The target was chloroplastic translation initiation factor IF-1 from Cupressales: MNKKNYIIVEGLVTEAFPNGMFTVHLDNGEDVLTCISGKIRYKSIRILRGDRVKVELTPYDLRKGRIIFRCPPKSINGYDDDADVIF

The starting design was a helical minibinder of 64 residues: MEKEIRKLIRKALRSGNAIALLFGIYNLAQESDDYRKVAKKAIKEASKYFSPKVIRWFEKILLN

In silico complex, binder last:
């Protein structure tokens, strides 16, 4: 088993900062400080306050994470924002 | 295995940190012979101490 020292969780972006960091309120009720992943940046996906996101957490700093995915805001219309989710 | 699970839960209750428990269960299950069996057992034990909202969160993250 190679390195699996991360877990992916979901939350709501509650604050966006000028330095490219974001506060995400996780579904368990805790807040984490996040940056965007290189993939999000490469795809020019903007992250805004109110977006639901998936956050990569590591055990090395439980109050920080990395946004790796922007979740669709609606069940049907969200397909455009997340074209890699196919039934 | 139950002893390790109880130790993780005690730590999480003292710190109030559900994320630490999430990682503890994840790592324990990853090192076991049967990931899902260990994760389910740990979540069941945690359900005695944590809210249903947190338990559903553990299930969604660890078993999906």
């Amino acid at each position: 088993m190679n390195k699996k020292n991360y877990i992916i969780v979901e939350g709501l972006v509650t604050e966006a900062f000028p330095n490219g960091m974001f506060t995400v309120h996780l579904d368990n009720g805790e807040d984490v400080l996040t940056c965007i992943s290189g993939k999000i940046r490469y795809k020019s996906i903007r992250i805004l306050r109110g977006d639901r996101v998936k956050v990569e957490l590591t055990p090395y700093d439980l109050r920080k994470g990395r946004i790796i995915f922007r979740c669709p805001p609606k069940s049907i219309n969200g397909y455009d924002d997340d074209a890699d989710v196919i039934f | 295995m139950e002893k390790e699970i109880r130790k993780l839960i005690r730590k999480a209750l003292r710190s109030g940190n559900a994320i630490a428990l999430l990682f503890g269960i994840y790592n324990l299950a990853q090192e076991s012979d049967d990931y899902r069996k260990v994760a389910k057992k740990a979540i069941k034990e945690a359900s005695k101490y944590f809210s249903p909202k947190v338990i559903r969160w553990f299930e969604k993250i660890l078993l999906n």

The site combined target strand residues, among them the nonpolar I7, V9 and L57 and the acidic E30, with loop residues such as Y6, N28 and L62. The binder met it with helix 2, through A18, I19, L22, F23 and Y26, and with helix 4, through W57 and I61. Nothing was measured in the laboratory; all structures and effects on binding were computed.

The first round made the replacement K60N in helix 4, and predicted affinity stayed about level. The lysine had only grazed target E10, which suggests that it had little to lose. The variant could not be placed reliably on the target, and the starting design remained the baseline.

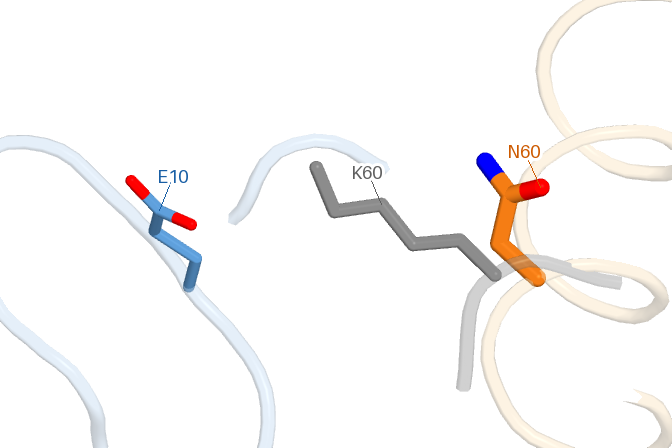
K60N is shown beside target E10, with the old side chain in gray, the new one in orange and the target in blue. Each close-up shows one of several predicted models, with close polar atoms joined by dashes; the text counts only contacts that most of the models share.

L22I and F23N, made together in helix 2, weakened the modelled interaction. L22 had rested on target I7, while the F23 ring had lain against target Y6, I7, L57, T58, P59 and L62. A small polar amide would probably cover that surface poorly, but the variant had no dependable pose, and neither replacement was tested alone.

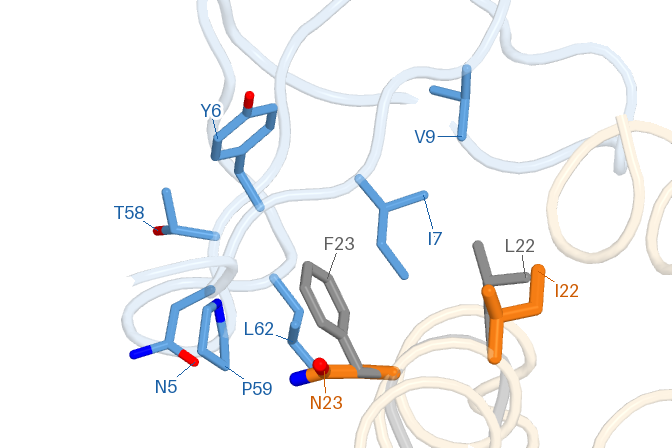
F23N and L22I are overlaid on the earlier pose, near target Y6, I7, P59 and L62.

The next round paired N17E with F23I and came out behind in the prediction. Binder N17, in the loop before helix 2, had brushed target E30 and L62. A glutamate there might repel E30, and isoleucine lacks the broad face of phenylalanine. Either could have mattered, since the variant's placement was too uncertain to show new contacts.

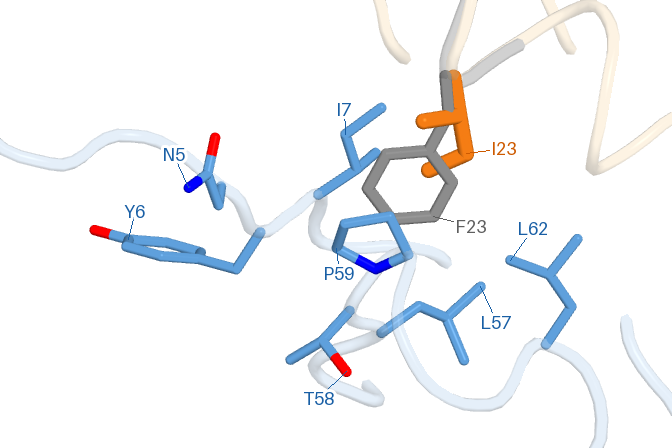
F23I is overlaid on the earlier pose, among target Y6, I7, L57 and P59.

W57V, in helix 4, was expected to reduce affinity. The tryptophan had stretched across target V9, D27 and N28. No trustworthy pose emerged, but valine is much shorter and presumably could not span both strand and loop.

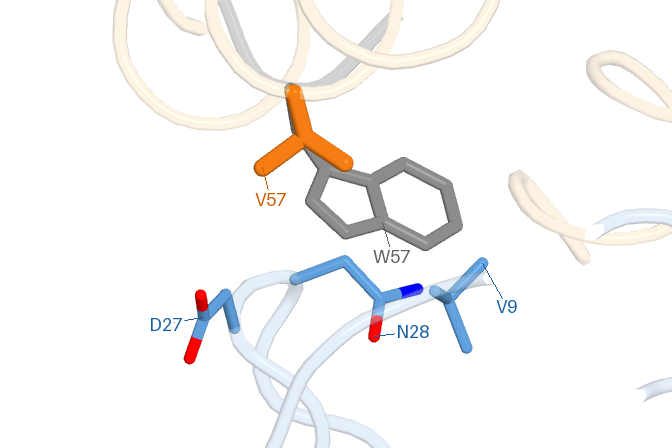
W57V is overlaid on the earlier pose, facing target V9, D27 and N28.

With the loop replacement N17S, the modelled interaction became much stronger. Serine touched target E30 and L62 as lightly as asparagine had, while nearby binder I19 gained a backbone hydrogen bond to E30. Serine often caps the start of a helix and may have settled helix 2, though the contacts alone did not explain so large an effect. This variant became the baseline.

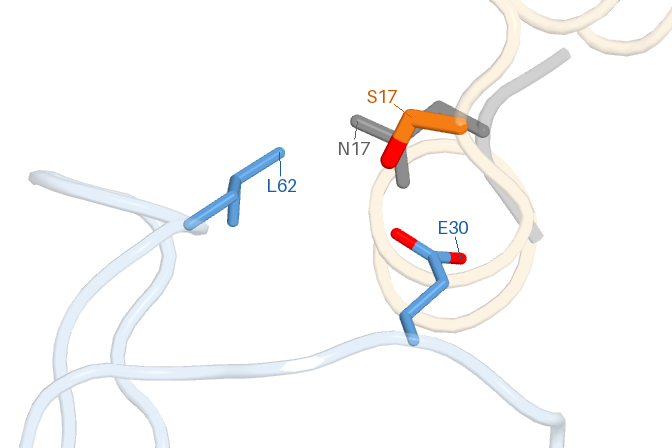
N17S is shown with target E30 and L62.

Y26R and V54N together came out ahead in the prediction, and both were carried forward. In helix 2, arginine kept the tyrosine's packing against target I7 and added hydrogen bonds to the backbone of target K4, N5 and Y6. Its long stem and donor-rich tip suit a nonpolar residue bordered by exposed carbonyls. In helix 4, N54 turned a marginal contact with target N28 into a hydrogen bond. The backbone bond from binder I19 to target E30 disappeared, and the net gain could not be assigned to either replacement.

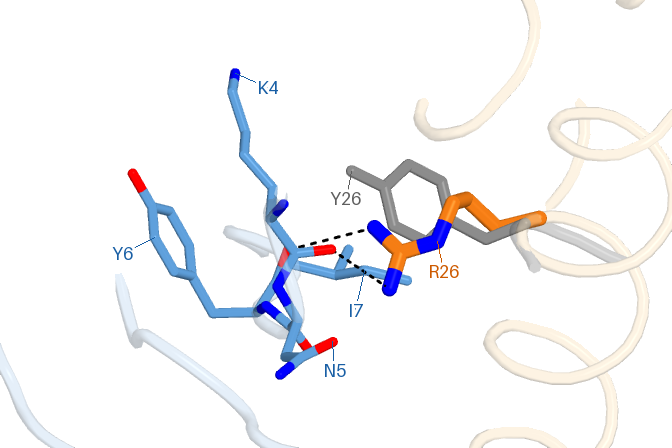
Y26R is shown alongside target K4, N5, Y6 and I7.

R26D with I61F was expected to reduce affinity sharply. Aspartate, short and unable to donate hydrogen bonds, lost the arginine's backbone bonds and merely skimmed target M1 and I7. In helix 4, F61 reached target I8 as well as V9, and binder K60 formed salt bridges with target E10 and D27. These additions apparently could not offset the loss at position 26, although the larger ring may have carried its own cost.

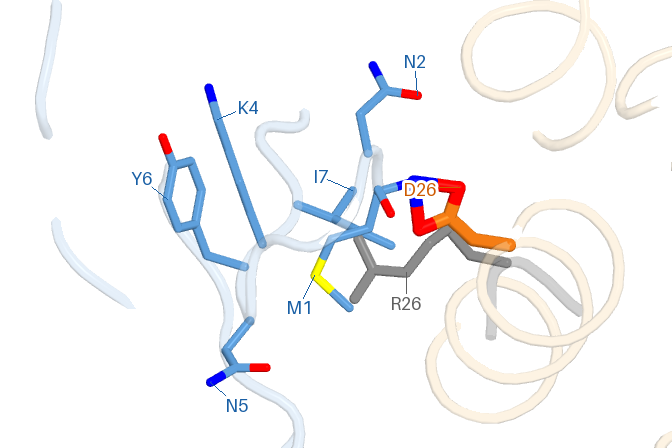
R26D is shown near target M1, K4, N5, Y6 and I7.

The round combining I19N and R26H fell far behind in the prediction. Binder I19 had nestled among target L26, E30, L57 and L62. Asparagine hydrogen-bonded to target N28, E30 and the L62 backbone, but packed only against L62. Histidine stayed on target I7 and kept just the K4 backbone bond, while binder K53 and N54 lost their hold on target N28. The new polar contacts seemed a poor exchange for all this.

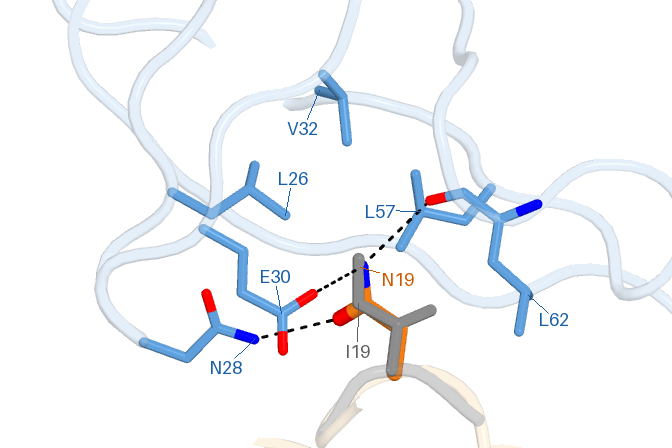
I19N is shown amid target L26, N28, E30, L57 and L62.

A18Y, at the start of helix 2, made the modelled interaction much weaker. Tyrosine preserved the alanine's backbone hydrogen bond to target E30 and added packing against that residue. However, target N28 lost both the packing of binder K53 and the hydrogen bond from N54. The bulky ring may have kept helix 4 from seating against that loop.

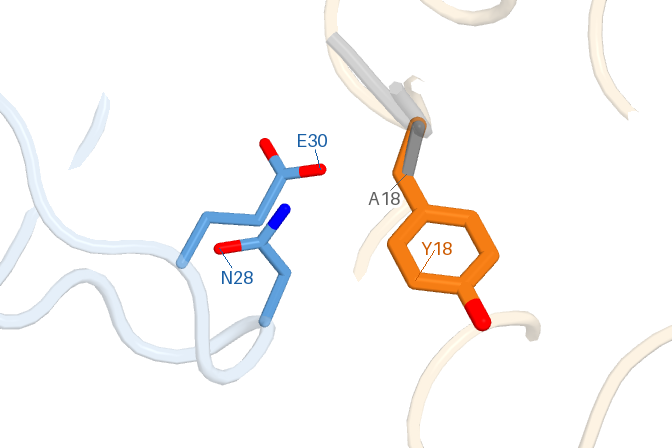
A18Y is shown next to target N28 and E30.

A20K and I61V left predicted affinity essentially unchanged. In helix 2, lysine leaned on target L62, which alanine had scarcely reached, and in helix 4 valine maintained the isoleucine's contact with target V9. A smaller branched residue therefore seemed tolerable at position 61, at least in this pairing. Neither replacement was kept.

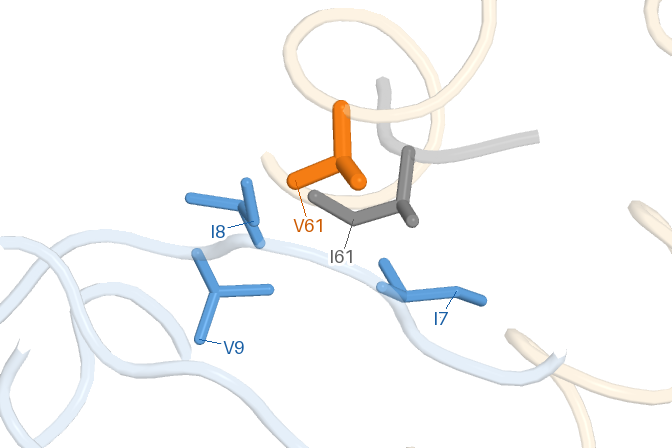
I61V is shown opposite target I7, I8 and V9.

L22Y and I61Y were expected to lower affinity greatly. Y22 still lay on target I7, and Y61 added I7 packing and a bond to the target E10 backbone to the existing V9 contact. Their binder neighbours fared less well: F23 left target L57, and R26 lost target I7 and its bond to the N5 backbone. The enlarged side chains probably crowded the space around I7.

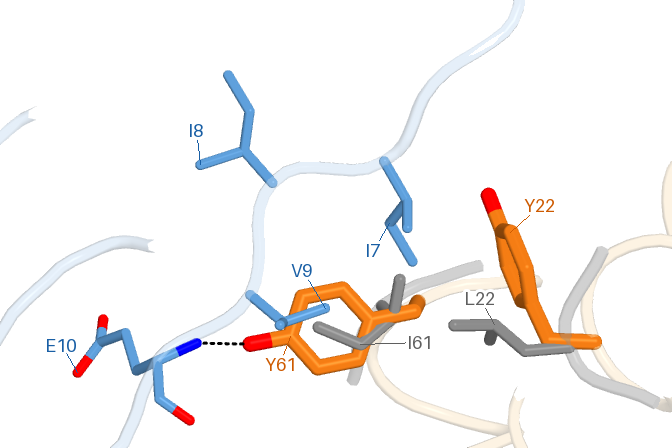
I61Y and L22Y are shown with target I7, I8, V9 and E10.

S15L and G16N were expected to enhance affinity, and the pair entered the baseline. Position 15, at the end of helix 1, had made no lasting contact, whereas leucine lightly touched target L62 and R63. In the adjoining loop, asparagine kept the glycine's faint contact with target E30 and also approached R63. Such glancing contacts explained little, and an effect on the shape of the binder's loop was possible.

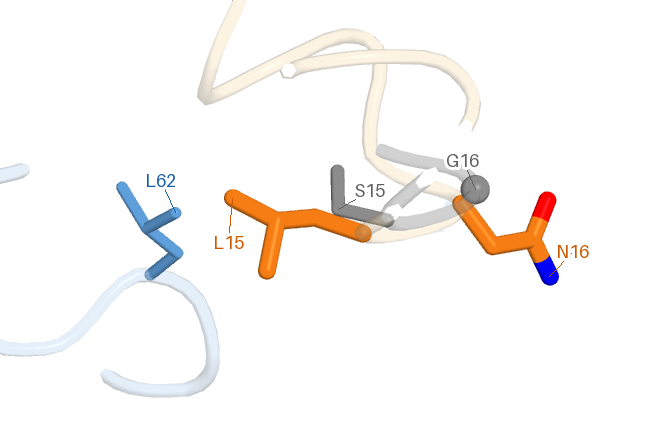
G16N and S15L are shown near target L62.

N54L and K60E, both in helix 4, came out far behind in the prediction. Leucine lay against target N28 but could not reproduce the asparagine's hydrogen bond, and binder K53 also withdrew from N28. K60 had sat near the similarly charged target R52, yet glutamate found no stable partner. Any relief of repulsion was apparently outweighed, perhaps by the losses at N28.

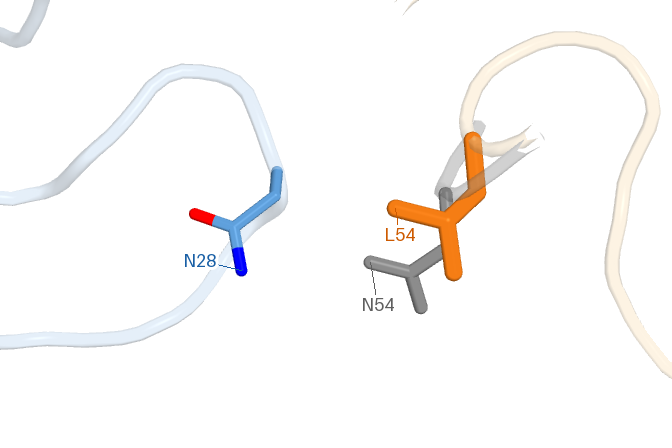
N54L is shown facing target N28.

I19N was then combined with I25V, and the modelled interaction weakened greatly. Binder position 25 made no consistent target contact in either form. N19 again traded packing on target L26, E30 and L57 for hydrogen bonds, and binder K53 and N54 again lost target N28, although binder N16 gained a backbone bond to target R63. With R26 intact this time, I19N was the likelier cause.

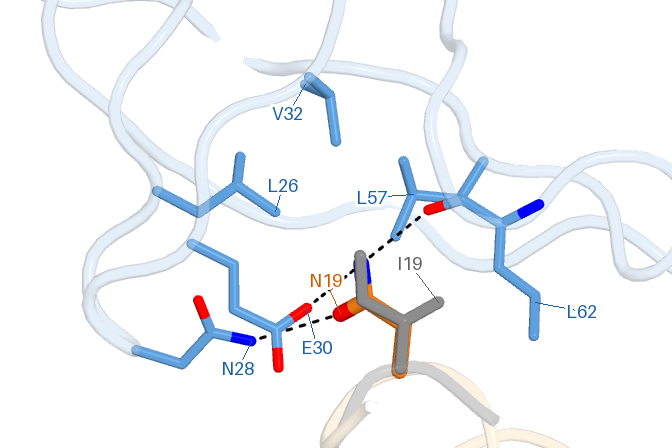
I19N is shown with target L26, N28, E30, V32, L57 and L62.

The single replacement I19L was expected to reduce affinity by a wide margin. Leucine retained the contacts with target L26, E30 and L62 but no longer reached L57. Because leucine and isoleucine differ only in branching, the result suggested that this position depended on shape as well as nonpolar character.

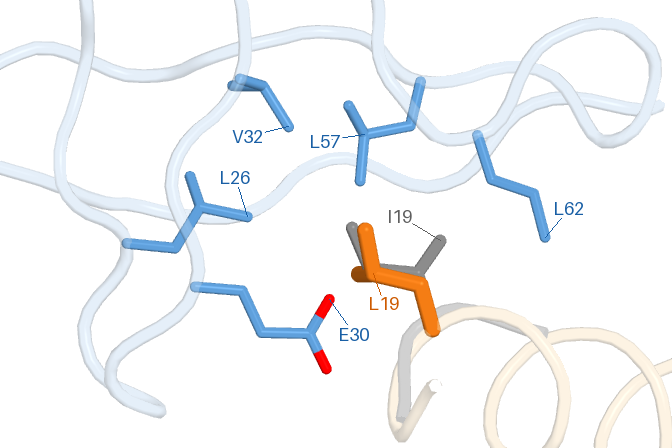
I19L is shown among target L26, E30, L57 and L62.

I19Q came out behind in the prediction. Glutamine kept the contact with target L57 and hydrogen-bonded to target E30 and the R63 backbone, but gave up the rest of the isoleucine's packing. Its reach to L57 may explain why the setback was smaller than with leucine.

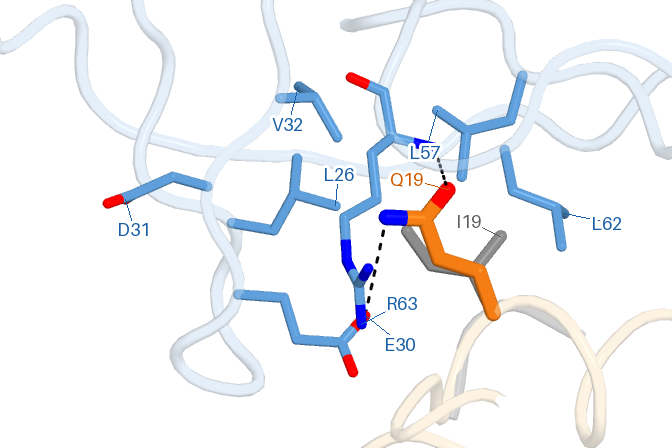
I19Q is shown beside target L26, E30, L57, L62 and R63.

With I19T and R26F, the modelled interaction grew far weaker. Threonine, branched like isoleucine but shorter and polar, bonded to target N28 and E30 while packing only on L62. Phenylalanine lay against target K4 and I7 but could not supply the arginine's hydrogen bonds. Binder Q30 picked up a bond to the target K4 backbone, while binder N54 lost its bond to target N28. Both replacements plausibly contributed.

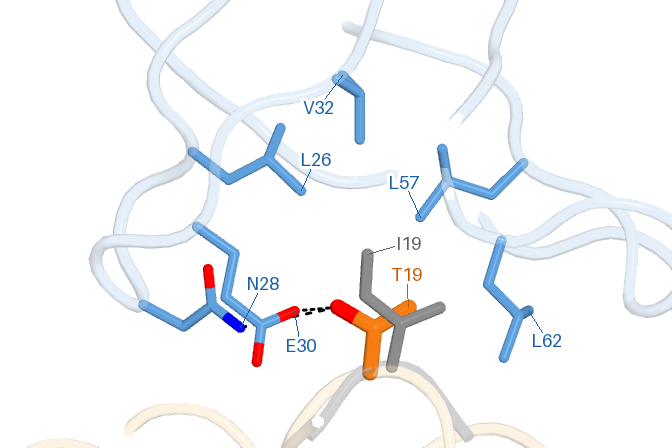
I19T is shown amid target L26, N28, E30, L57 and L62.

The best design carried S15L, G16N, N17S, Y26R and V54N, had a confidently modelled interface, and came out far ahead of the start in the prediction: MEKEIRKLIRKALRLNSAIALLFGIRNLAQESDDYRKVAKKAIKEASKYFSPKNIRWFEKILLN

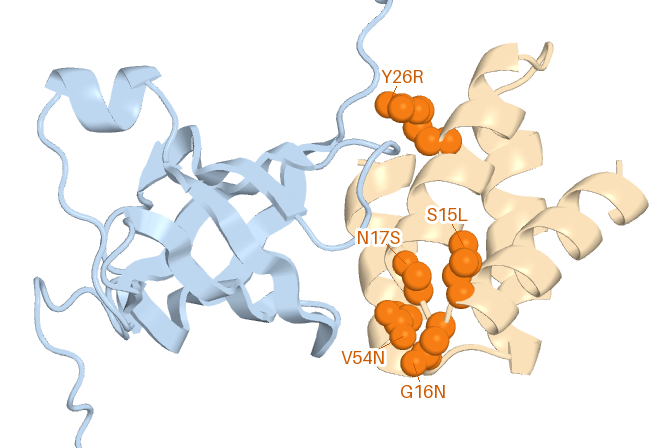
The final complex is shown with the target in pale blue, the binder in pale orange and the side chains that differ from the start as orange spheres.

For this target, the predictions favored a closely fitted nonpolar centre with hydrogen bonds at its edges. On binder helix 2, that meant isoleucine at 19, fitting among target L26, L57 and L62, and phenylalanine at 23, although the latter was only varied in pairs. Arginine was preferred at 26, where it could lie on target I7 and bond to the adjacent backbone. On helix 4, the predictions favored tryptophan at 57 across target V9, D27 and N28, with K53 and a hydrogen-bonding asparagine at 54 holding N28. Ahead of helix 2, serine at 17 gave the clearest gain from a single replacement, and L15 with N16 added to it.

The predictions disfavored bulk at binder position 18, polar or differently branched residues at 19, and combinations that removed R26 or placed aromatic rings at 22 or 61, where modest aliphatic side chains sufficed. Added hydrogen bonds and salt bridges did not raise predicted affinity in variants that gave up the central packing or the arginine's hold on the target backbone.